# Side-chain swaps in a minibinder against a Streptomyces ABC transporter subunit

The target is the ATP-binding protein of a Streptomyces ABC-2 type transport system.

Target sequence: MVIMIEIRELTKRYGDVTAVDGLSFTAAAGRVTGLLGPGGVGKTTTLQVLLGLDAPSAGSAAIGGRTYGDRPPGPREVGSLLDTHAVYCPHVGNTARECLAGMARRHGIPRRRVDEVLELVGLAEVEQRRVGRFSLGMRQQLGIACALLGDPPVLVLDEPLNGLDQPRLAWAGDLFRRLAAEGRTVLLSGQLPAELAAMADELVVLARGEPAAGARMARTAGPDGGPRVSVRTPDVAVLTALLADEGASVVLNPDKSLTVTGLSAQRIGDVAFLNVVPLHELTTERFTL

Starting minibinder, 63 residues: PSMRIIVVANGKRQTIYLSSDPDLPDGSVGINIPSEDGDLVLDEEMAELLDELIEATAERLRQ

Predicted complex (target, then binder):
Amino acid sequence: MVIMIEIRELTKRYGDVTAVDGLSFTAAAGRVTGLLGPGGVGKTTTLQVLLGLDAPSAGSAAIGGRTYGDRPPGPREVGSLLDTHAVYCPHVGNTARECLAGMARRHGIPRRRVDEVLELVGLAEVEQRRVGRFSLGMRQQLGIACALLGDPPVLVLDEPLNGLDQPRLAWAGDLFRRLAAEGRTVLLSGQLPAELAAMADELVVLARGEPAAGARMARTAGPDGGPRVSVRTPDVAVLTALLADEGASVVLNPDKSLTVTGLSAQRIGDVAFLNVVPLHELTTERFTL
Amino acid sequence: PSMRIIVVANGKRQTIYLSSDPDLPDGSVGINIPSEDGDLVLDEEMAELLDELIEATAERLRQ
């Protein structure tokens, strides 16, 4: 039993502006999925539709098969962080503990959970400090604590790494990976490749399409030239059998590499990935990055 | 260890596969970018972002 996030042909328009255009991806339970892209590419809009805070123009966004139309999920269903100002600052004098306790009371969450999340995010020693005196990083830690308060099986976090220095980035990465390893679905967005690459198990990049003048990248400079793919794996017999079942021709070379014809490198990669076959090398003849 | 990077633009997608084996000398990372899947063309800013992501992912897999 797993709760996964499914985005299916999601389109969202605001007047003449298309904020999200035909987006499809999944975020699996037990993994950290990163949604990467520059500002304005549709990351926040996607998460808002997923959380029932806005409606799709076409397509769907579901968590565990459920769409959240006009009724956003409760904190025990989905932990979310979308707008740090909306979460953290009802009053100048509120402490971190008071903010969390108020939220816990509104949602019937036990008081001891407040203690647990303060400890999880490293705010226990400053829990009596007014939120108005928090650094930007401490405010992000509080936002993450709020998202964790209901002990949810699903986390949807928009830009949770903003304002974190290197120690806090390392801490956040460890936390998110641990939460996912416990079976939770973790979807988080960001703009910086290095930060997301360090912690995500899968990455989804929202890209702007070609402008009229067109600029092209390595994927177009190095097309898959055809049927010959060089593969190295410690599990030669297993992979050979899997690829042969897909109709590929597989040749074991004297240097222990496999030459595979009849399947694309992408299909070979997917077969190996889905069957937990490690690949030391997966290279088409035409280019390597 | 391995990683999938899924690039989505204009309603199309393309997948990039990175894999390494810590038993290999020098920490080699294999990168495969199927050029004909999705037939995506990216603007220069997005191409640079994707290059940076691939490099960072490869560096993580080398460790």
């Amino acid at each position: 039993m797993v709760i996964m996030i499914e985005i299916r042909e999601l389109t969202k328009r605001y007047g003449d502006v298309t904020a999200v255009d035909g987006l499809s991806f999944t975020a699996a339970a037990g993994r950290v999925t990163g949604l990467l892209g520059p500002g304005g590419v549709g990351k926040t809009t996607t998460l808002q539709v997923l959380l029932g805070l806005d409606a799709p123009s076409a397509g769907s966004a579901a968590i565990g098969g459920r769409t959240y139309g006009d009724r956003p999920p409760g904190p025990r269903e989905v932990g979310s962080l979308l707008d740090t100002h909306a979460v953290y600052c009802p009053h100048v004098g509120n402490t971190a503990r008071e903010c969390l306790a108020g939220m816990a009371r509104r949602h019937g969450i036990p008081r001891r959970r407040v203690d647990e999340v303060l400890e999880l995010v490293g705010l226990a020693e400053v829990e009596q400090r007014r939120v108005g005196r928090f650094s930007l990083g401490m405010r992000q830690q509080l936002g993450i604590a709020c998202a964790l308060l209901g002990d949810p099986p699903v986390l949807v976090l928009d830009e949770p790494l903003n304002g974190l220095d290197q120690p806090r980035l390392a801490w956040a990465g460890d936390l998110f990976r641990r939460l996912a390893a416990e079976g939770r679905t973790v979807l988080l967005s960001g703009q910086l490749p290095a930060e997301l690459a360090a912690m995500a198990d899968e990455l989804v990049v929202l890209a702007r399409g070609e402008p009229a003048a067109g600029a092209r990248m390595a994927r177009t400079a190095g097309p898959d030239g055809g049927p010959r793919v060089s593969v190295r794996t410690p599990d030669v017999a297993v992979l050979t059998a899997l690829l042969a079942d897909e109709g590929a021709s597989v040749v074991l070379n004297p240097d222990k590499s496999l030459t595979v014809t009849g399947l694309s490198a992408q299909r070979i990669g997917d077969v190996a990935f889905l069957n937990v076959v490690p690949l030391h090398e997966l290279t088409t003849e035409r280019f390597t990055l | 260890p391995s990683m999938r990077i899924i690039v989505v633009a204009n309603g199309k997608r393309q997948t990039i596969y990175l894999s390494s084996d810590p038993d290999l000398p020098d920490g080699s990372v294999g990168i495969n970018i199927p050029s004909e899947d999705g037939d995506l063309v990216l603007d220069e800013e997005m191409a640079e972002l994707l290059d940076e992501l691939i490099e960072a992912t490869a560096e993580r897999l080398r460790q």

The site centres on target strand E202–L206, which pairs with the binder's first strand. The following target loop, including A207, R208 and E210, meets a binder loop and the start of the binder helix, which also covers target L36 and P193.

All structures and binding outcomes here come from computation, not experiment. Each candidate is compared with the parent sequence, the best design up to that point.

## 1. M46S

Binder M46, early in the helix, rests against target P38, A207 and R208. The predicted verdict on M46S is beneficial, and the swap is kept.

In a shifted pose, S46 retains target A207 and hydrogen-bonds to the R208 backbone. Binder L42 gains contact with target A207, and binder D43 a backbone hydrogen bond to target R208. The smaller side chain probably lets the two loops settle together.

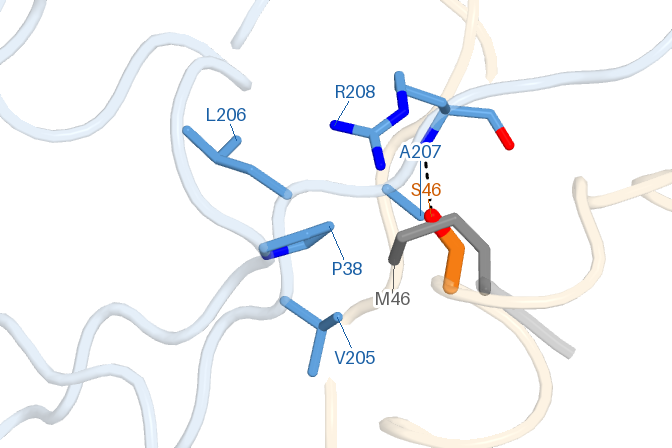
M46S near target P38, A207 and R208, with the old side chain gray, the new one orange and target residues blue. The close-ups each come from a single predicted structure, whose polar contacts are dashed; a bond that most other predictions lack is treated as absent in the text.

## 2. L42W, D43E and A56Q

Binder loop residue L42 touches target A207, while D43 holds target R208 by a salt bridge and a backbone hydrogen bond. Binder helix residue A56 grazes target P193, A194 and A197. For this candidate, predicted binding is far lower, and the parent sequence stands.

No reliable pose emerges. Tryptophan may crowd the loop, but no swap can be singled out.

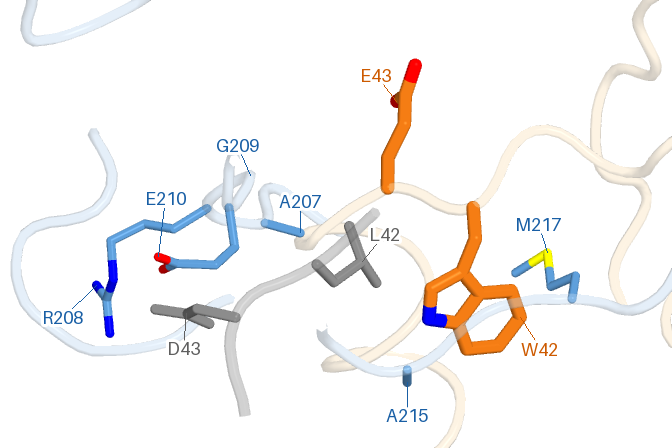
L42W and D43E, superimposed on the earlier pose, near target A207–E210.

## 3. L40I

Binder loop residue L40 has no lasting target contact. Once L40I is made, the binder is expected to grip about as tightly as the parent sequence, which is retained.

The pose shifts, giving I40 a backbone hydrogen bond with target M217 while binder V7 leaves target V205. Gain and loss may cancel.

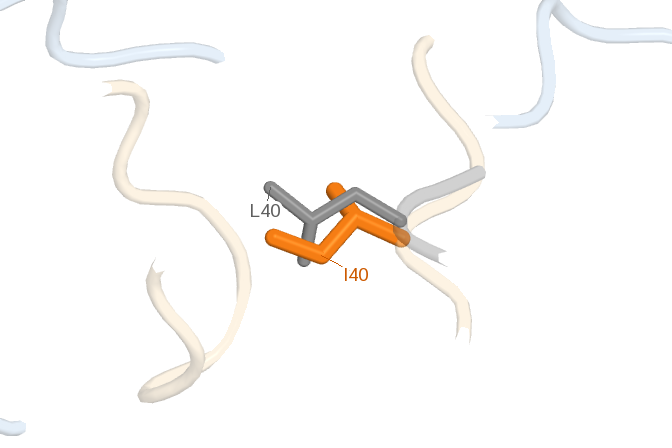
L40I, with the old binder overlaid on the new pose and no target residue close enough to draw.

## 4. N32I

N32, in the binder's third strand, touches target L282 and hydrogen-bonds to its backbone. Predicted affinity for N32I is flat, so the swap is dropped.

I32 lies against target L279–L282, and binder Y17 and E36 gain hydrogen bonds to the target backbone. These contacts perhaps only make up for the lost asparagine bond.

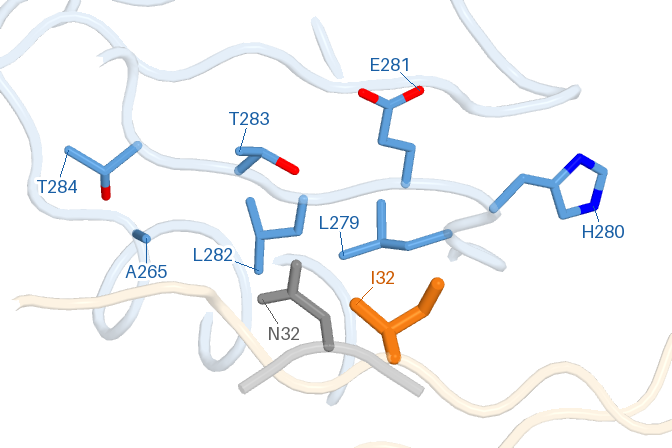
N32I beside target L279–T284.

## 5. A9M, G11N and N32I

Binder A9, in the first strand, touches target A207, and G11 in the next loop shares a backbone hydrogen bond with target D21. Binder N32 engages target L282. The modelled verdict is strongly detrimental, and none is kept.

In a shifted pose, M9 spreads over target A207–P211, N11 trades the D21 bond for contact with target G22, and I32 has no stable partner. Binder V7, V41 and L42 lose their packing against target V205, E210 and A207. Since N32I alone is neutral, the other swaps or the combination are likelier causes.

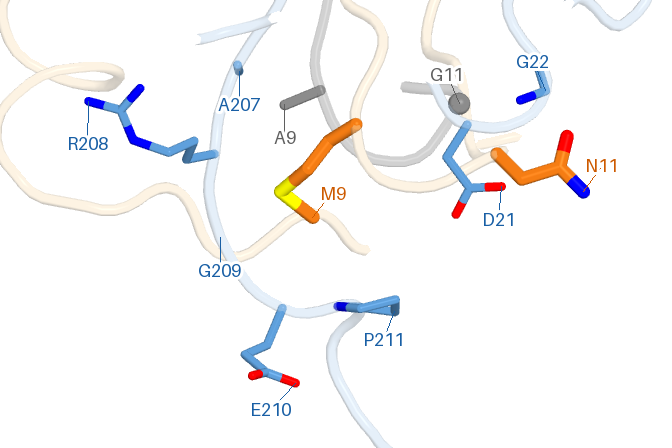
A9M and G11N near target D21, G22 and A207–P211.

## 6. D26E

D26 sits in a binder loop without a persistent target partner. For D26E, computed binding is steady, and the parent sequence is unchanged.

E26 is equally unengaged, so a longer side chain of the same charge seems to matter little in this pose.

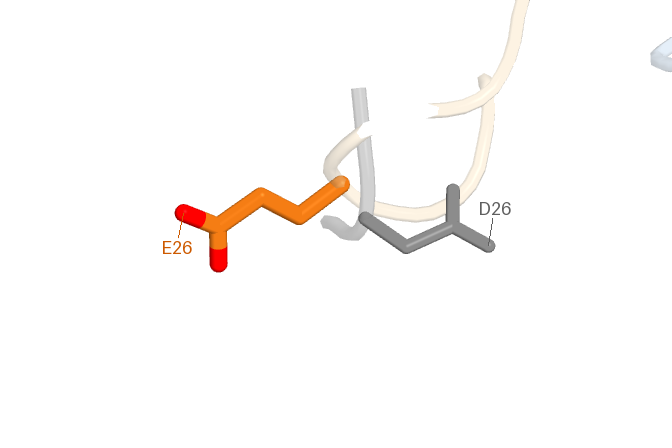
D26E, with the old binder overlaid on the new pose and no target residue within drawing range.

## 7. I6L, N32E and I33V

Binder I6, in the first strand, pairs with the backbone of target L203 and V205 and touches V204. Binder N32 engages target L282, whereas loop residue I33 has no regular contact. Once these swaps are made, the binder is expected to grip more tightly, and all three enter the parent sequence.

L6 keeps the old contacts and adds target F25, while binder L49 regains target P193. Neither E32 nor V33 holds the target. Extra hydrophobic packing by leucine is a plausible reason, although no variant isolates it.

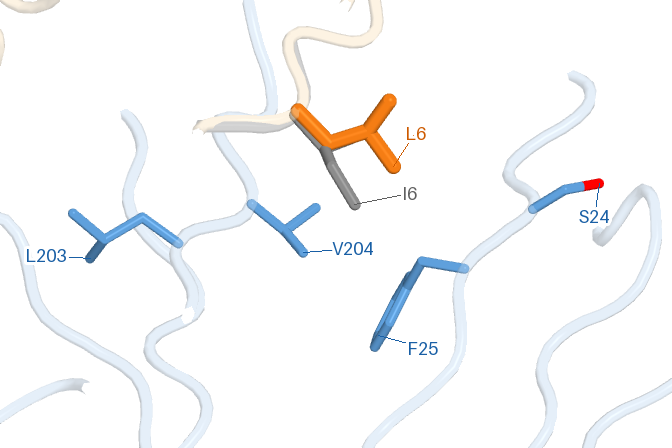
I6L near target F25, L203 and V204, with the old binder overlaid on the new pose.

## 8. D26E

In the updated parent sequence, binder loop residue D26 still lacks a stable target contact. Predicted affinity for D26E is sharply down, and the swap is discarded.

The binder adopts a different pose, yet E26 remains unengaged. Its contacts do not explain why a previously neutral swap now costs so much.

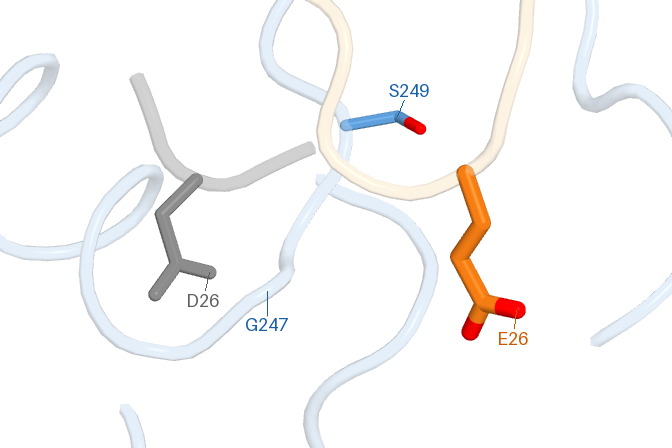
D26E near target G247 and S249, with the old binder overlaid on the new pose.

## 9. V41R, A47H and L49E

Binder loop residue V41 bonds to the backbone of target E210 and touches E210, A215 and R216. In the binder helix, A47 is unengaged and L49 covers target L36, G37, P38 and P193. The computed verdict is detrimental, so the parent sequence stays.

R41 keeps the backbone bond but packs only against target A215. H47 brushes target M217, and E49 merely skims target P38, P193 and R208. Placing a charge on a nonpolar patch may be costly, though the effects are not separated.

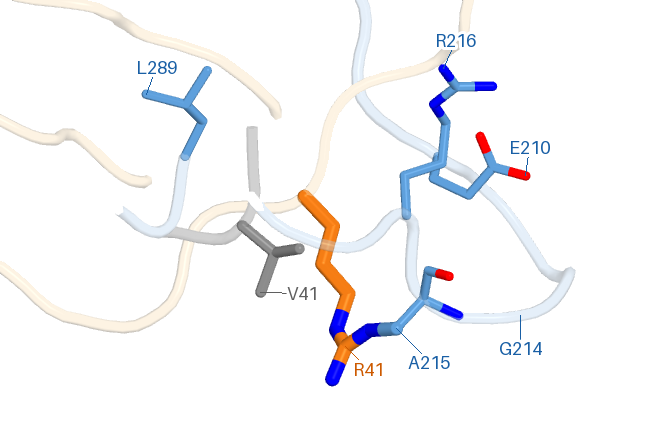
V41R near target E210, A215 and R216.

## 10. G30S

G30, in the binder's third strand, makes no sustained target contact. For G30S, modelled binding is about the same, and glycine stays.

S30 also finds no partner, which suggests that its hydroxyl is tolerated but unused.

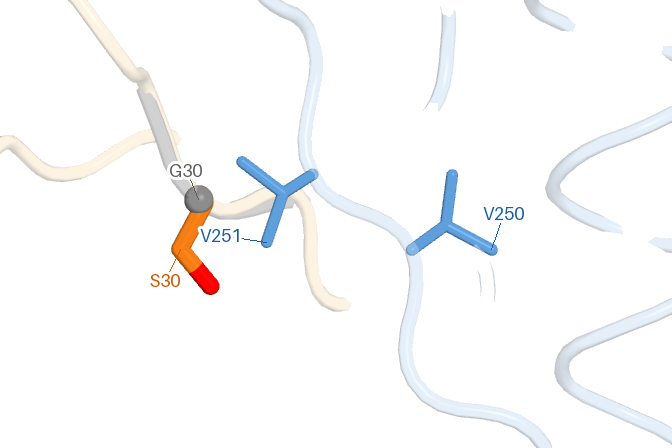
G30S near target V250 and V251, with the old binder overlaid on the new pose.

## 11. T57V

Binder helix residue T57 lightly touches target A197 and L203. Once T57V is made, the binder is predicted to grip more tightly than the parent sequence, and the swap is carried forward.

The pose shifts, but V57 makes the same faint contacts. Replacing a hydroxyl with a methyl may suit these nonpolar neighbours, although contacts alone do not explain the gain.

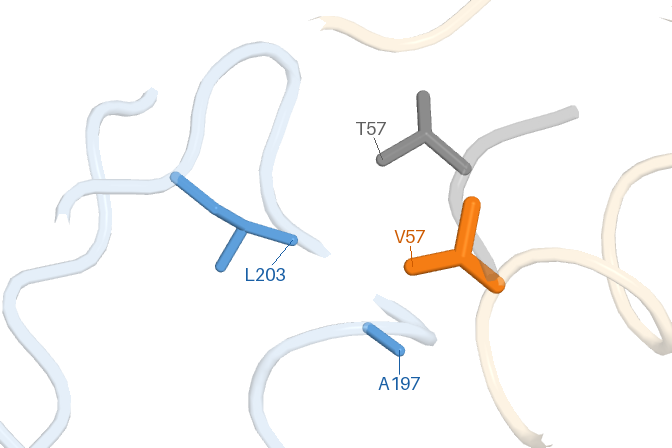
T57V beside target A197 and L203.

## 12. S35E, L42Y and D43W

Among these binder loop residues, S35 is unengaged, L42 touches target A207, and D43 lies against target R208 and bonds to its backbone. Computed affinity is steeply down, and the swaps are dropped.

The pose shifts, and E35 stays unengaged. Y42 bonds to the backbone of target A212, W43 moves to target A207 and P211, and binder V41 releases target E210. The bulky rings probably pull the loop out of its backbone pairing.

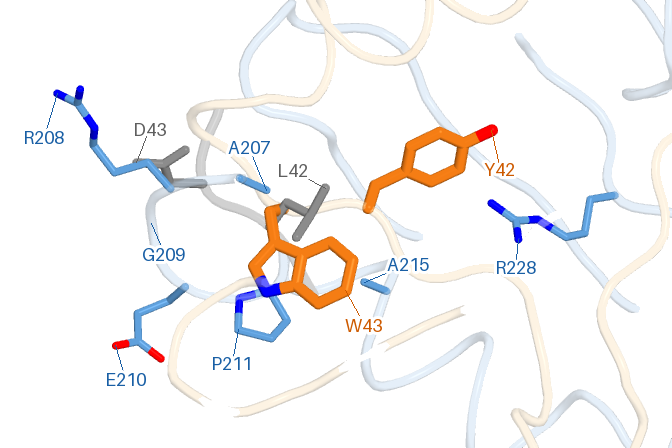
L42Y and D43W near target A207–P211, with the old binder overlaid on the new pose.

## 13. S28I, L40T and S46W

In the binder loops, S28 hydrogen-bonds to target N253 and L40 is unengaged. Binder S46 touches target A207 and bonds to the R208 backbone. The predicted verdict is strongly detrimental, leaving the parent sequence in place.

In a shifted pose, I28 meets target L289 and T40 meets target G209. W46 contacts target P38, V41, A207 and R208 and bonds to the L206 backbone, but binder V7, V29 and V41 lose contacts. Bulk at position 46 may displace the binder, consistent with serine outperforming methionine, though the other swaps could contribute.

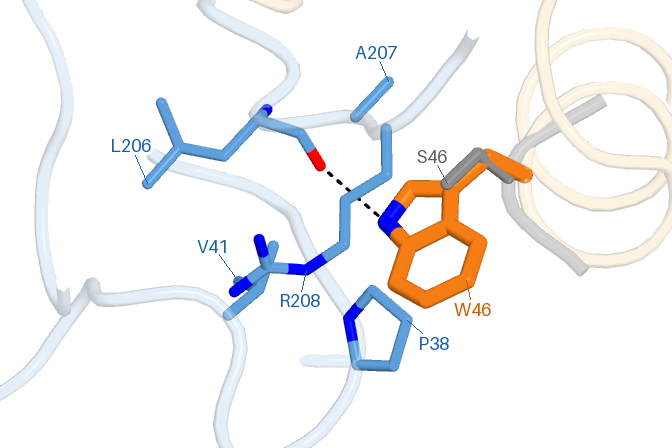
S46W near target P38, V41 and L206–R208, with the old binder overlaid on the new pose.

## 14. M3Y

M3, early in the binder's first strand, rests on target D201 and L203. For M3Y, predicted binding is lower, and methionine stays.

Y3 keeps target L203 and bonds to the A200 backbone. However, the pose shifts, and binder V29 and E55 lose their links to target L252 and K256. The rigid ring may fit only at the expense of these contacts.

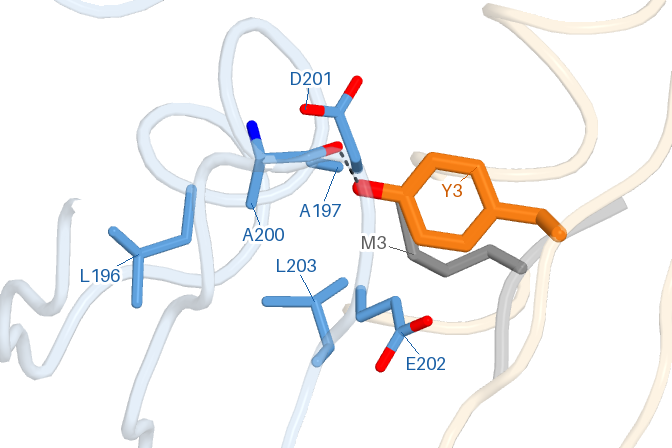
M3Y beside target A200–L203.

## 15. M3E

Binder M3 again starts against target D201 and L203. Once M3E is made, the binder is expected to grip more loosely than the parent sequence, which is retained.

E3 only grazes target D201. Binder R4 and I5 lose their hold on target L203, and binder E55 loses its salt bridge to target K256. Glutamate probably sacrifices hydrophobic packing and is repelled by target D201 and E202.

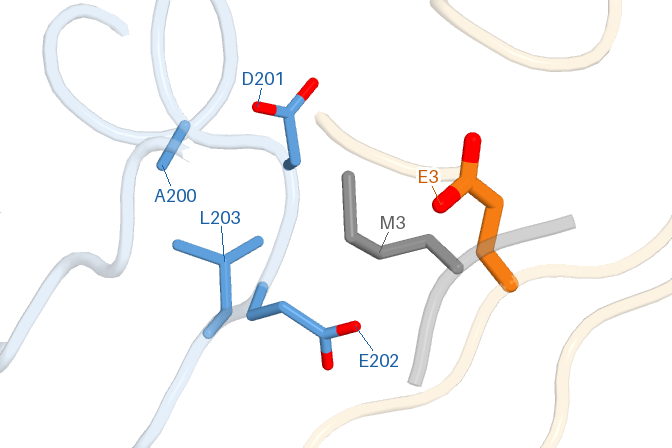
M3E beside target A200–L203.

## What the target wants from a binder

The best design carries I6L, N32E, I33V, M46S and T57V. It is predicted to bind far better than the start, with a confidently modelled interface.

Final sequence: PSMRILVVANGKRQTIYLSSDPDLPDGSVGIEVPSEDGDLVLDEESAELLDELIEAVAERLRQ

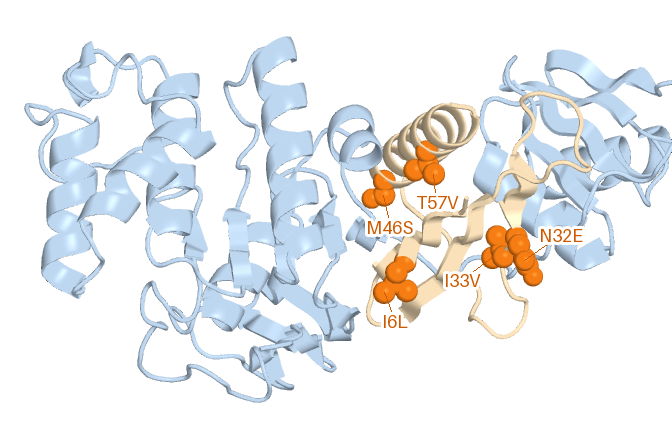
The final complex, with the target pale blue, the binder pale orange and side chains that differ from the start as orange spheres.

The predictions favor backbone pairing in two places: binder R4, L6 and V8 along target L203–A207, and binder V41 and D43 against target E210 and R208. Binder R4 and E45 add salt bridges to target E202 and R208.

Around this framework, they favor flexible, nonpolar methionine at binder position 3, small, hydrogen-bonding serine at 46, and valine over threonine at 57. Leucines at 6, 49 and 53 cover nonpolar target surface, although none is tested alone.

They disfavor tyrosine or glutamate at binder position 3. Less certainly, because these swaps come in groups, they disfavor large aromatics at 42, 43 and 46, enlargement at 9 and 11, and an acid at 49. Extra local contacts tend not to raise predicted affinity when they come at the cost of the existing strand and loop contacts.